A nanobody against an FAD-binding domain protein, one substitution at a time

The target is an FAD-binding FR-type domain-containing protein from Bacteroidota.

Target sequence: MHEDIISIQQGKLIHIHQVNRHVYHLRIQSDDFKQLEYIPGFTMDIFLGDPNTQPNIDDRKYTIWNYEPIHQIIDVAICTFSNGKGANWVRTLEKGDTVYFKPPRGKLLLDDSADYYLMIGDITSLSHLYEINRNLPLNKKVFSFIYTYNQRDIFPDIDDSFPLDYYVINPLDPETIKNKIVSLLPDFEGEGIAYLLGDPNTVITLQNYFKNERNWNPKNLKAKPFWKEAK

Starting nanobody, numbered sequentially along the chain: QVQLQESGGGLVQAGGSLRLSCAASGSTFSINSRGWYRQAPGKQRELVAVINGELIHYADSVKGRFTISRDNAKNTVYLQMDSLRPEDTAVYYCNANLKYNPKLAYWGQGTQVTVSS

Computed backbone of the complex, before any changes:
């Protein structure tokens, strides 16, 4: 009963282009998106091929960057910083290809209950932070810190805007990132929620900092690494 | 409250140059990004250039020909447009996004740039 039942959905790749040297933008249209009870922050497990003909095919989890329900379209940003199977797969795609995936779902969701927000992440988590920010009520205060080694890896939000704050940090290490953030944190009032995404070691460092040095309630720390050193 | 005022547009021959200015006034201490967009008749508004903290980004159609810069003392951003082409003919708008309210953007009224053959 557990993982033996796999719901497989499919869609048509209606657009794909390489936004920069490491990031692809996919637009997927599917009738399966018509009845989606969508919450900003949902992800999609995308198979790296056709699971109906390849029962052991791998999948990868990607943030739903944008959901457009009228035309039943989902946008995804795929980062290819590694030479992993996901990176090789996306390079084989062409407009019109069928894409197979599990039903959209997620745990790292929009929570608009706080007075202010910290949105901290790397390029792999950028589309997630874009989606959360875009759906946050306008009156909420937001501190953002998008860290990267190379500014050429930064890509705009869906509407060609750059609504977050970007920092080129060299060397890219957790303590340097933390110290820069600490020097920039504003004195916001009220209850805060922090999205601490991206680089695993930086997520841990920041989570420990906010929990232990700033006495944040763990329930208000939405921490999630977006990649692993899987080699 | 932020107000933006563009200036420097006009008529120029192909191959020529123009420098656009966008002065910001009001509560400018919170501005985190400044950008230039353009809209040709019958087309959608498109990004030309943005400066956001350490980020400088150009649309592919203007790379190498246009340069965005800023003077923080005057709260002004500039767009230096060189090697102008008739296809650059448009109304050019500047914008500003606010730090700590990143969904809130302010727009100027636009300045016309016309590039003749």
């Amino acid at each position: 009963m557990h993982e033996d039942i796999i719901s497989i959905q499919q869609g048509k790749l209606i657009h794909i282009h390489q936004v920069n040297r490491h990031v692809y933008h996919l637009r997927i249209q599917s009738d399966d998106f018509k009845q989606l009870e969508y919450i900003p922050g949902f992800t999609m497990d995308i198979f790296l091929g056709d699971p109906n003909t390849q029962p052991n095919i791998d999948d990868r989890k990607y943030t739903i960057w944008n959901y457009e329900p009228i035309h039943q379209i989902i946008d995804v940003a795929i980062c290819t910083f590694s030479n992993g199977k996901g990176a090789n797969w996306v390079r084989t795609l062409e407009k019109g290809d069928t894409v197979y995936f599990k039903p959209p779902r997620g745990k790292l969701l929009l929570d608009d209950s706080a007075d202010y927000y910290l949105m901290i992440g790397d390029i792999t988590s950028l589309s997630h932070l874009y989606e959360i920010n875009r759906n946050l009520p306008l009156n909420k205060k937001v501190f953002s810190f998008i860290y990267t080694y190379n500014q050429r890896d930064i890509f705009p939000d869906i509407d060609d805007s750059f609504p977050l704050d970007y920092y080129v940090i060299n060397p890219l290490d957790p303590e340097t990132i933390k110290n820069k953030i600490v020097s920039l944190l504003p004195d916001f009032e009220g209850e805060g929620i922090a999205y601490l995404l991206g680089d695993p070691n930086t997520v841990i460092t920041l989570q420990n900092y906010f929990k232990n040095e700033r006495n944040w309630n763990p329930k208000n720390l939405k921490a999630k690494p977006f990649w692993k050193e899987a080699k | 409250q932020v107000q933006l005022q563009e200036s420097g547009g006009g008529l120029v021959q192909a191959g020529g140059s123009l420098r656009l200015s966008c002065a910001a006034s009001g509560s400018t201490f919170s501005i985190n990004s400044r950008g230039w967009y353009r809209q040709a008749p019958g087309k959608q508004r498109e990004l030309v250039a943005v400066i956001n903290g350490e980020l400088i980004h150009y649309a592919d159609s203007v790379k190498g020909r246009f340069t965005i810069s800023r003077d923080n003392a005057k709260n002004t951003v500039y767009l230096q447009m060189d090697s102008l082409r008739p296809e650059d003919t448009a109304v050019y708008y500047c914008n500003a996004n606010l730090k700590y309210n990143p969904k809130l953007a302010y727009w100027g009224q636009g300045t016309q740039v016309t590039v003749s053959s």

Every structure and binding outcome here comes from prediction, and none from measurement.

Q: What is the verdict on N32D, in the binder's CDR1?

A: Strongly detrimental, by prediction. Binder Asn32 hydrogen-bonds to target Asp165, and with aspartate there the candidate has no reliable pose. The likely reason is that this spot suits a small, neutral hydrogen-bond donor. Aspartate keeps the size, but is charged and normally cannot donate.

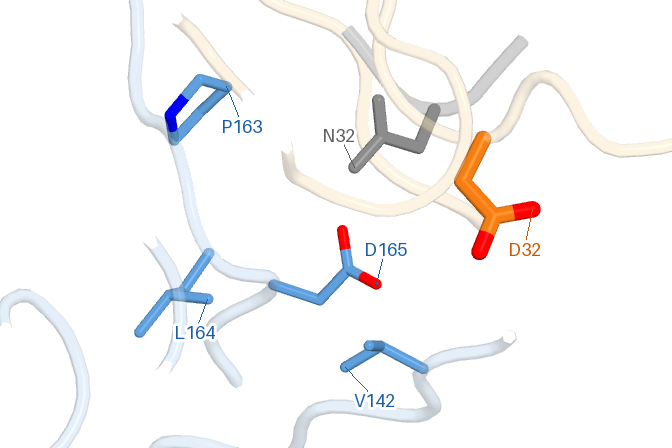
N32D, with the old side chain in gray, the new one in orange, and target Val142, Pro163, Leu164 and Asp165 in blue. Dashes in these pictures mark polar contacts in a single prediction; the text follows the consensus of the predictions, so the two can differ.

Q: Is L55E, in CDR2, harmful or helpful to the complex?

A: It is predicted to be very harmful. Binder Leu55 rests against target Ile154, Phe162 and Tyr166, while the glutamate candidate cannot be placed with confidence. Burying a charge against this hydrophobic patch probably costs too much.

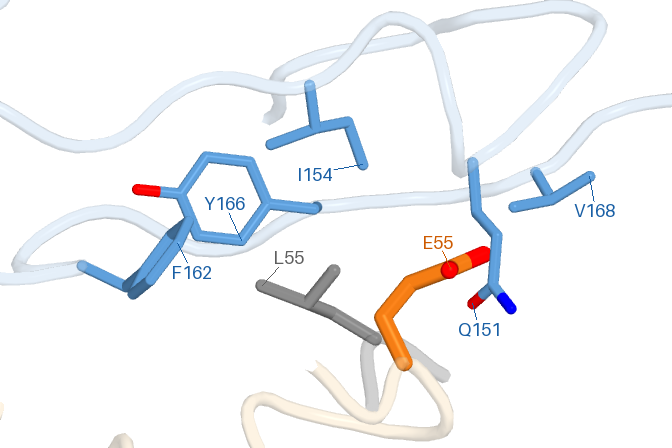
L55E overlaid on the earlier pose, with target Ile154, Phe162 and Tyr166.

Q: Where does Y100W, in CDR3, stand relative to the best design so far?

A: Far behind in predicted binding. Binder Tyr100 makes a backbone-to-backbone hydrogen bond with Val142, on a target strand, and lies against target Phe143, Pro186 and Phe188. With tryptophan, no convincing complex forms. The larger ring may not fit while the backbones stay paired.

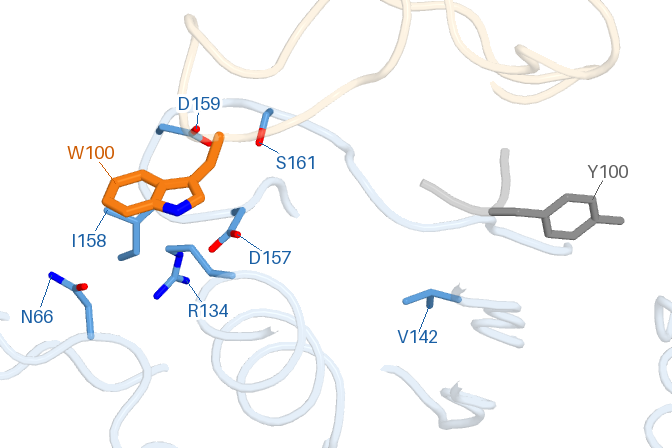
Y100W overlaid on the earlier pose, with target residues including Arg134, Val142 and Ile158.

Q: How would binding shift if the binder took on Y100F?

A: It is expected to weaken sharply. Phenylalanine lacks only the hydroxyl of Tyr100, yet the pose becomes uncertain. The contacts do not explain this, since the tyrosine's hydrogen bond to the target uses its backbone.

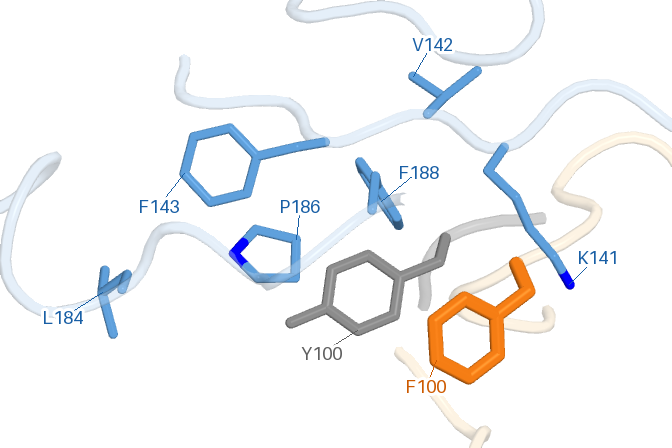
Y100F overlaid on the earlier pose, with target Val142, Phe143, Pro186 and Phe188.

Q: Is binding preserved with E54Y, in CDR2?

A: No, predicted binding is greatly reduced. Binder Glu54 hydrogen-bonds to the backbone of target Val168, and the tyrosine candidate finds no settled position. A rigid aromatic ring may be unable to present an acceptor where the flexible glutamate does.

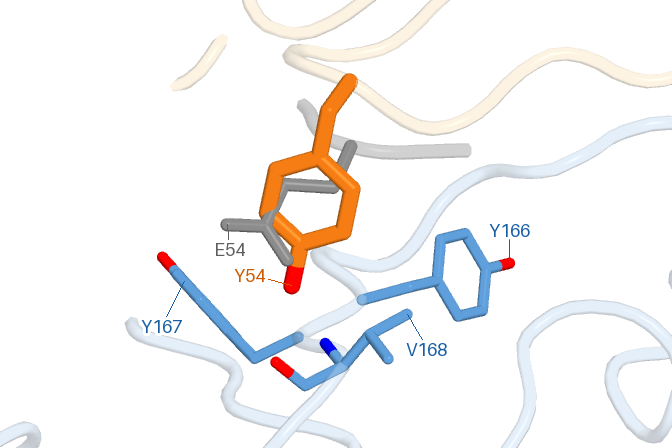
E54Y overlaid on the earlier pose, with target Tyr166, Tyr167 and Val168.

Q: What is the expected outcome of N52K, also in CDR2?

A: Much diminished binding in the model. Binder Asn52 hydrogen-bonds to the backbone of target Phe162 and Leu164 and sits against Tyr166. With lysine, the binding mode is unresolved. A short amide can both donate and accept at close range, a job the long, charged lysine probably cannot do.

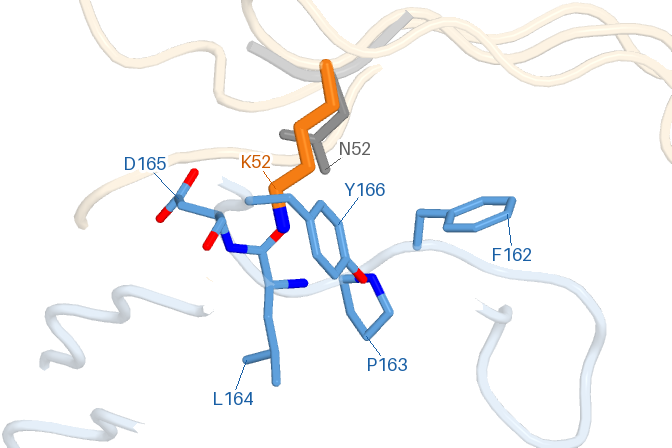
N52K overlaid on the earlier pose, with target Phe162, Leu164 and Tyr166.

Q: What is the verdict on Y100A?

A: Severely detrimental in the prediction, with no dependable pose. Alanine could in principle keep the backbone bond to target Val142, but has no ring to cover Phe143, Pro186 and Phe188. Backbone pairing alone appears insufficient.

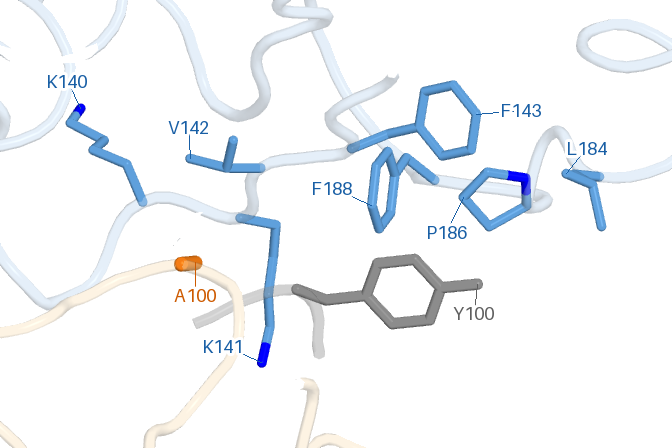
Y100A overlaid on the earlier pose, with target Val142, Phe143, Pro186 and Phe188.

Q: Does Y100H help or harm the complex?

A: It harms the modelled complex badly. Histidine offers a smaller, more polar ring to the nonpolar target surface around Pro186, and the binder's placement is again doubtful. Taken with tryptophan, phenylalanine and alanine, this suggests a need for tyrosine's particular shape and chemistry.

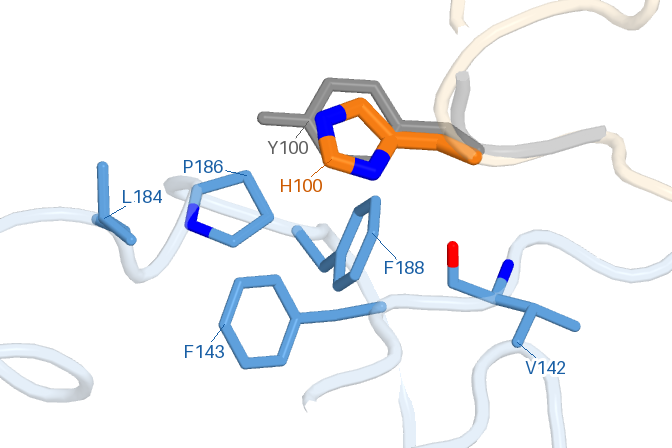
Y100H, with target Val142, Phe143, Pro186 and Phe188.

Q: Where does P102A, in CDR3, stand against the best design so far?

A: A long way behind, as computed. Binder Pro102 touches target Val142 and Pro163, whereas alanine keeps Pro163 and loses Val142. Proline also restricts the backbone, so a looser CDR3 may add to the cost.

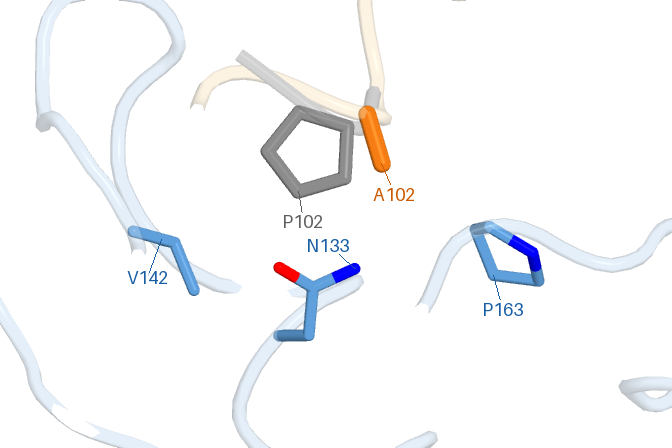
P102A, with target Asn133, Val142 and Pro163.

Q: How would binding change with N32K?

A: It is predicted to fall steeply. The candidate has no trustworthy pose, although lysine might seem a natural partner for target Asp165. Since both charges fare poorly at binder position 32, the compact, neutral hydrogen bonding of asparagine is probably what counts.

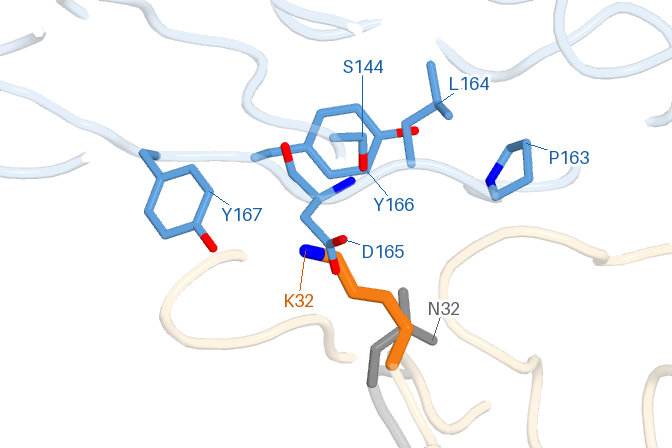
N32K overlaid on the earlier pose, with target Leu164, Asp165 and Tyr166.

Q: Is binding preserved with S33N, in CDR1?

A: No, the prediction is far worse. Binder Ser33 only grazes target Phe162, and asparagine brushes the stretch from Phe162 to Asp165.

The larger changes lie elsewhere. Binder Glu54 gains a backbone-to-backbone bond with target Tyr166 and contact with Tyr167, and binder Lys103 gains a bond to the backbone of target Asn133. However, binder Asn32 loses its bond to target Asp165, while binder Pro102 and Lys103 lose their packing against target Pro163 and Leu136, respectively. The extra bulk seems to nudge the interface into a poorer fit.

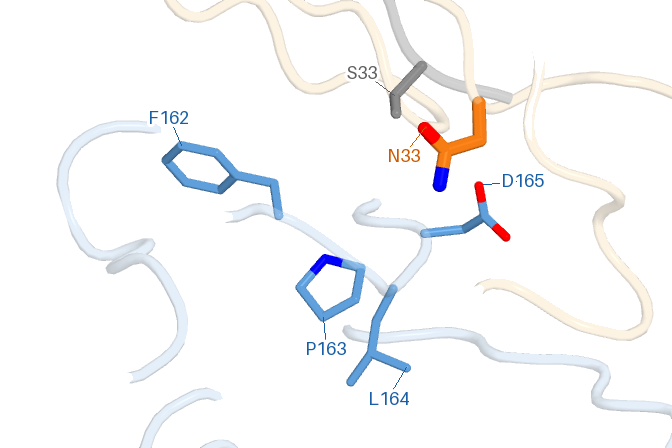
S33N, with target Phe162, Pro163, Leu164 and Asp165.

Q: What outcome is expected for L55G?

A: Greatly diminished predicted binding, with no clear docking position. Glycine removes the side chain that meets target Ile154, Phe162 and Tyr166. Together with L55E, this points to a need for nonpolar bulk here.

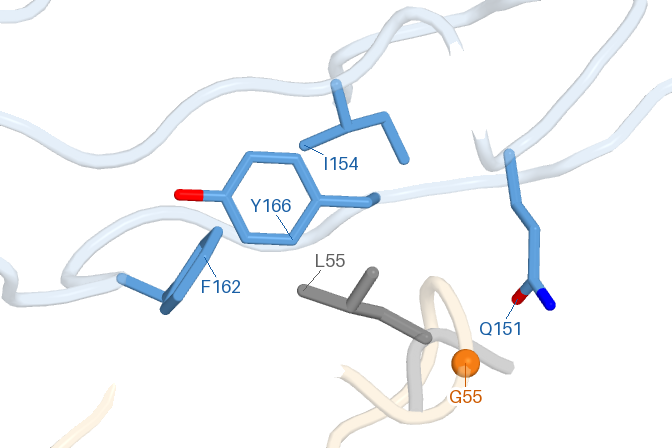
L55G overlaid on the earlier pose, with target Ile154, Phe162 and Tyr166.

Q: And the verdict on E54G?

A: Highly detrimental in the model, which cannot place the binder reliably. Glycine has no side chain to reach the backbone of target Val168. Like tyrosine, it removes the carboxylate, which may be the shared cause.

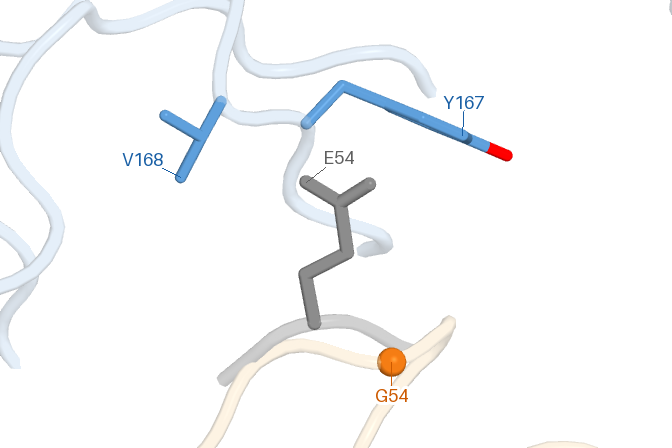
E54G, with target Tyr167 and Val168.

Q: Is N97R, in CDR3, harmful or helpful?

A: Helpful, according to the prediction. Binder Asn97 scarcely reaches target Phe162 and Pro163, while arginine settles against Pro163. Nearby, binder Asn101 gains a hydrogen bond to target Lys141. No salt bridge appears for Arg97, so its reach may matter more than its charge. This candidate replaces the starting nanobody as the best design so far.

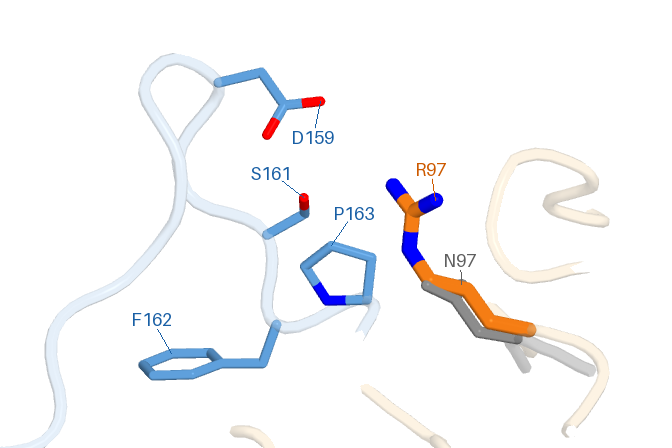
N97R, with target Asp159, Ser161, Phe162 and Pro163.

Q: Where does K103R, added in CDR3 on top of N97R, stand relative to the best design so far?

A: Ahead in predicted binding. Binder Lys103 lies against target Asn133, Arg134, Leu136 and Leu138, where a helix gives way to a loop, and hydrogen-bonds to the backbone of Arg134 and Leu136. Arginine keeps that packing but bonds instead to target Asn133 and the backbone of Pro137, Leu138 and Lys140. Binder Asn101 also trades its bond to target Lys141 for one to the Leu138 backbone.

The charge is unchanged, so the gain plausibly comes from arginine's broad guanidinium group, which can donate hydrogen bonds in several directions. The substitution is kept.

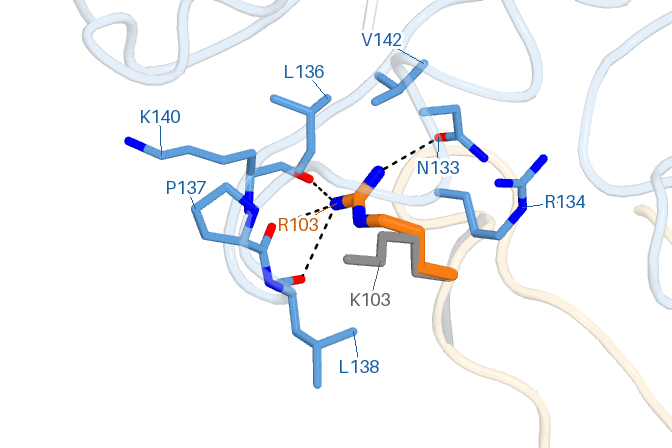
K103R, with target Asn133, Arg134, Leu136, Pro137, Leu138 and Lys140.

The best design overall is N97R/K103R, which has a confidently modelled interface and is predicted to bind far better than the starting nanobody.

Final sequence: QVQLQESGGGLVQAGGSLRLSCAASGSTFSINSRGWYRQAPGKQRELVAVINGELIHYADSVKGRFTISRDNAKNTVYLQMDSLRPEDTAVYYCNARLKYNPRLAYWGQGTQVTVSS

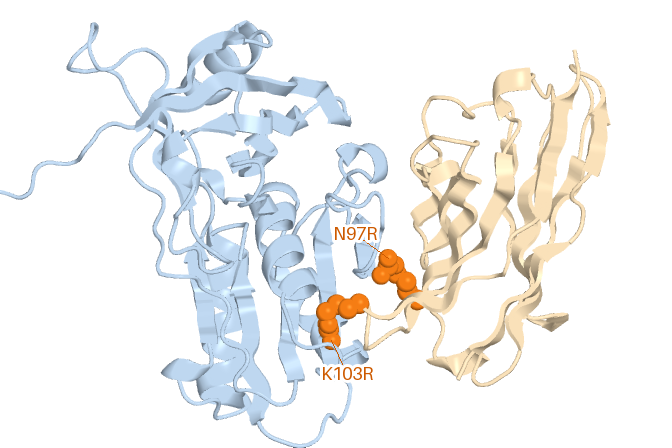
The whole final complex, with the target in pale blue, the binder in pale orange and the N97R/K103R side chains as orange spheres.

Against this target, the predictions favor a binder that surrounds target Phe162 with nonpolar and ring-shaped side chains. Binder Leu47, Val50, Leu55 and His57 do this, with Leu55 also reaching target Ile154 and Tyr166, while binder Tyr37 bonds to the backbone of nearby target Asp160. Of these positions, only 55 is tested by substitution. Small neutral amides are favored at binder position 32, facing target Asp165, and at 52, facing the target backbone.

In CDR3, the predictions favor tyrosine at 100 and proline at 102, both beside target Val142. They prefer arginine at 97, to reach target Pro163, and at 103, to hydrogen-bond with the target loop around Leu138.

The changes they disfavor are a charge at binder position 32, lysine at 52, an acid or glycine at 55, enlarging Ser33 to asparagine, alanine at 102, and even conservative replacements of Tyr100. Glu54 is also best kept, although its bond to target Val168 is not among the final contacts, so its role remains uncertain.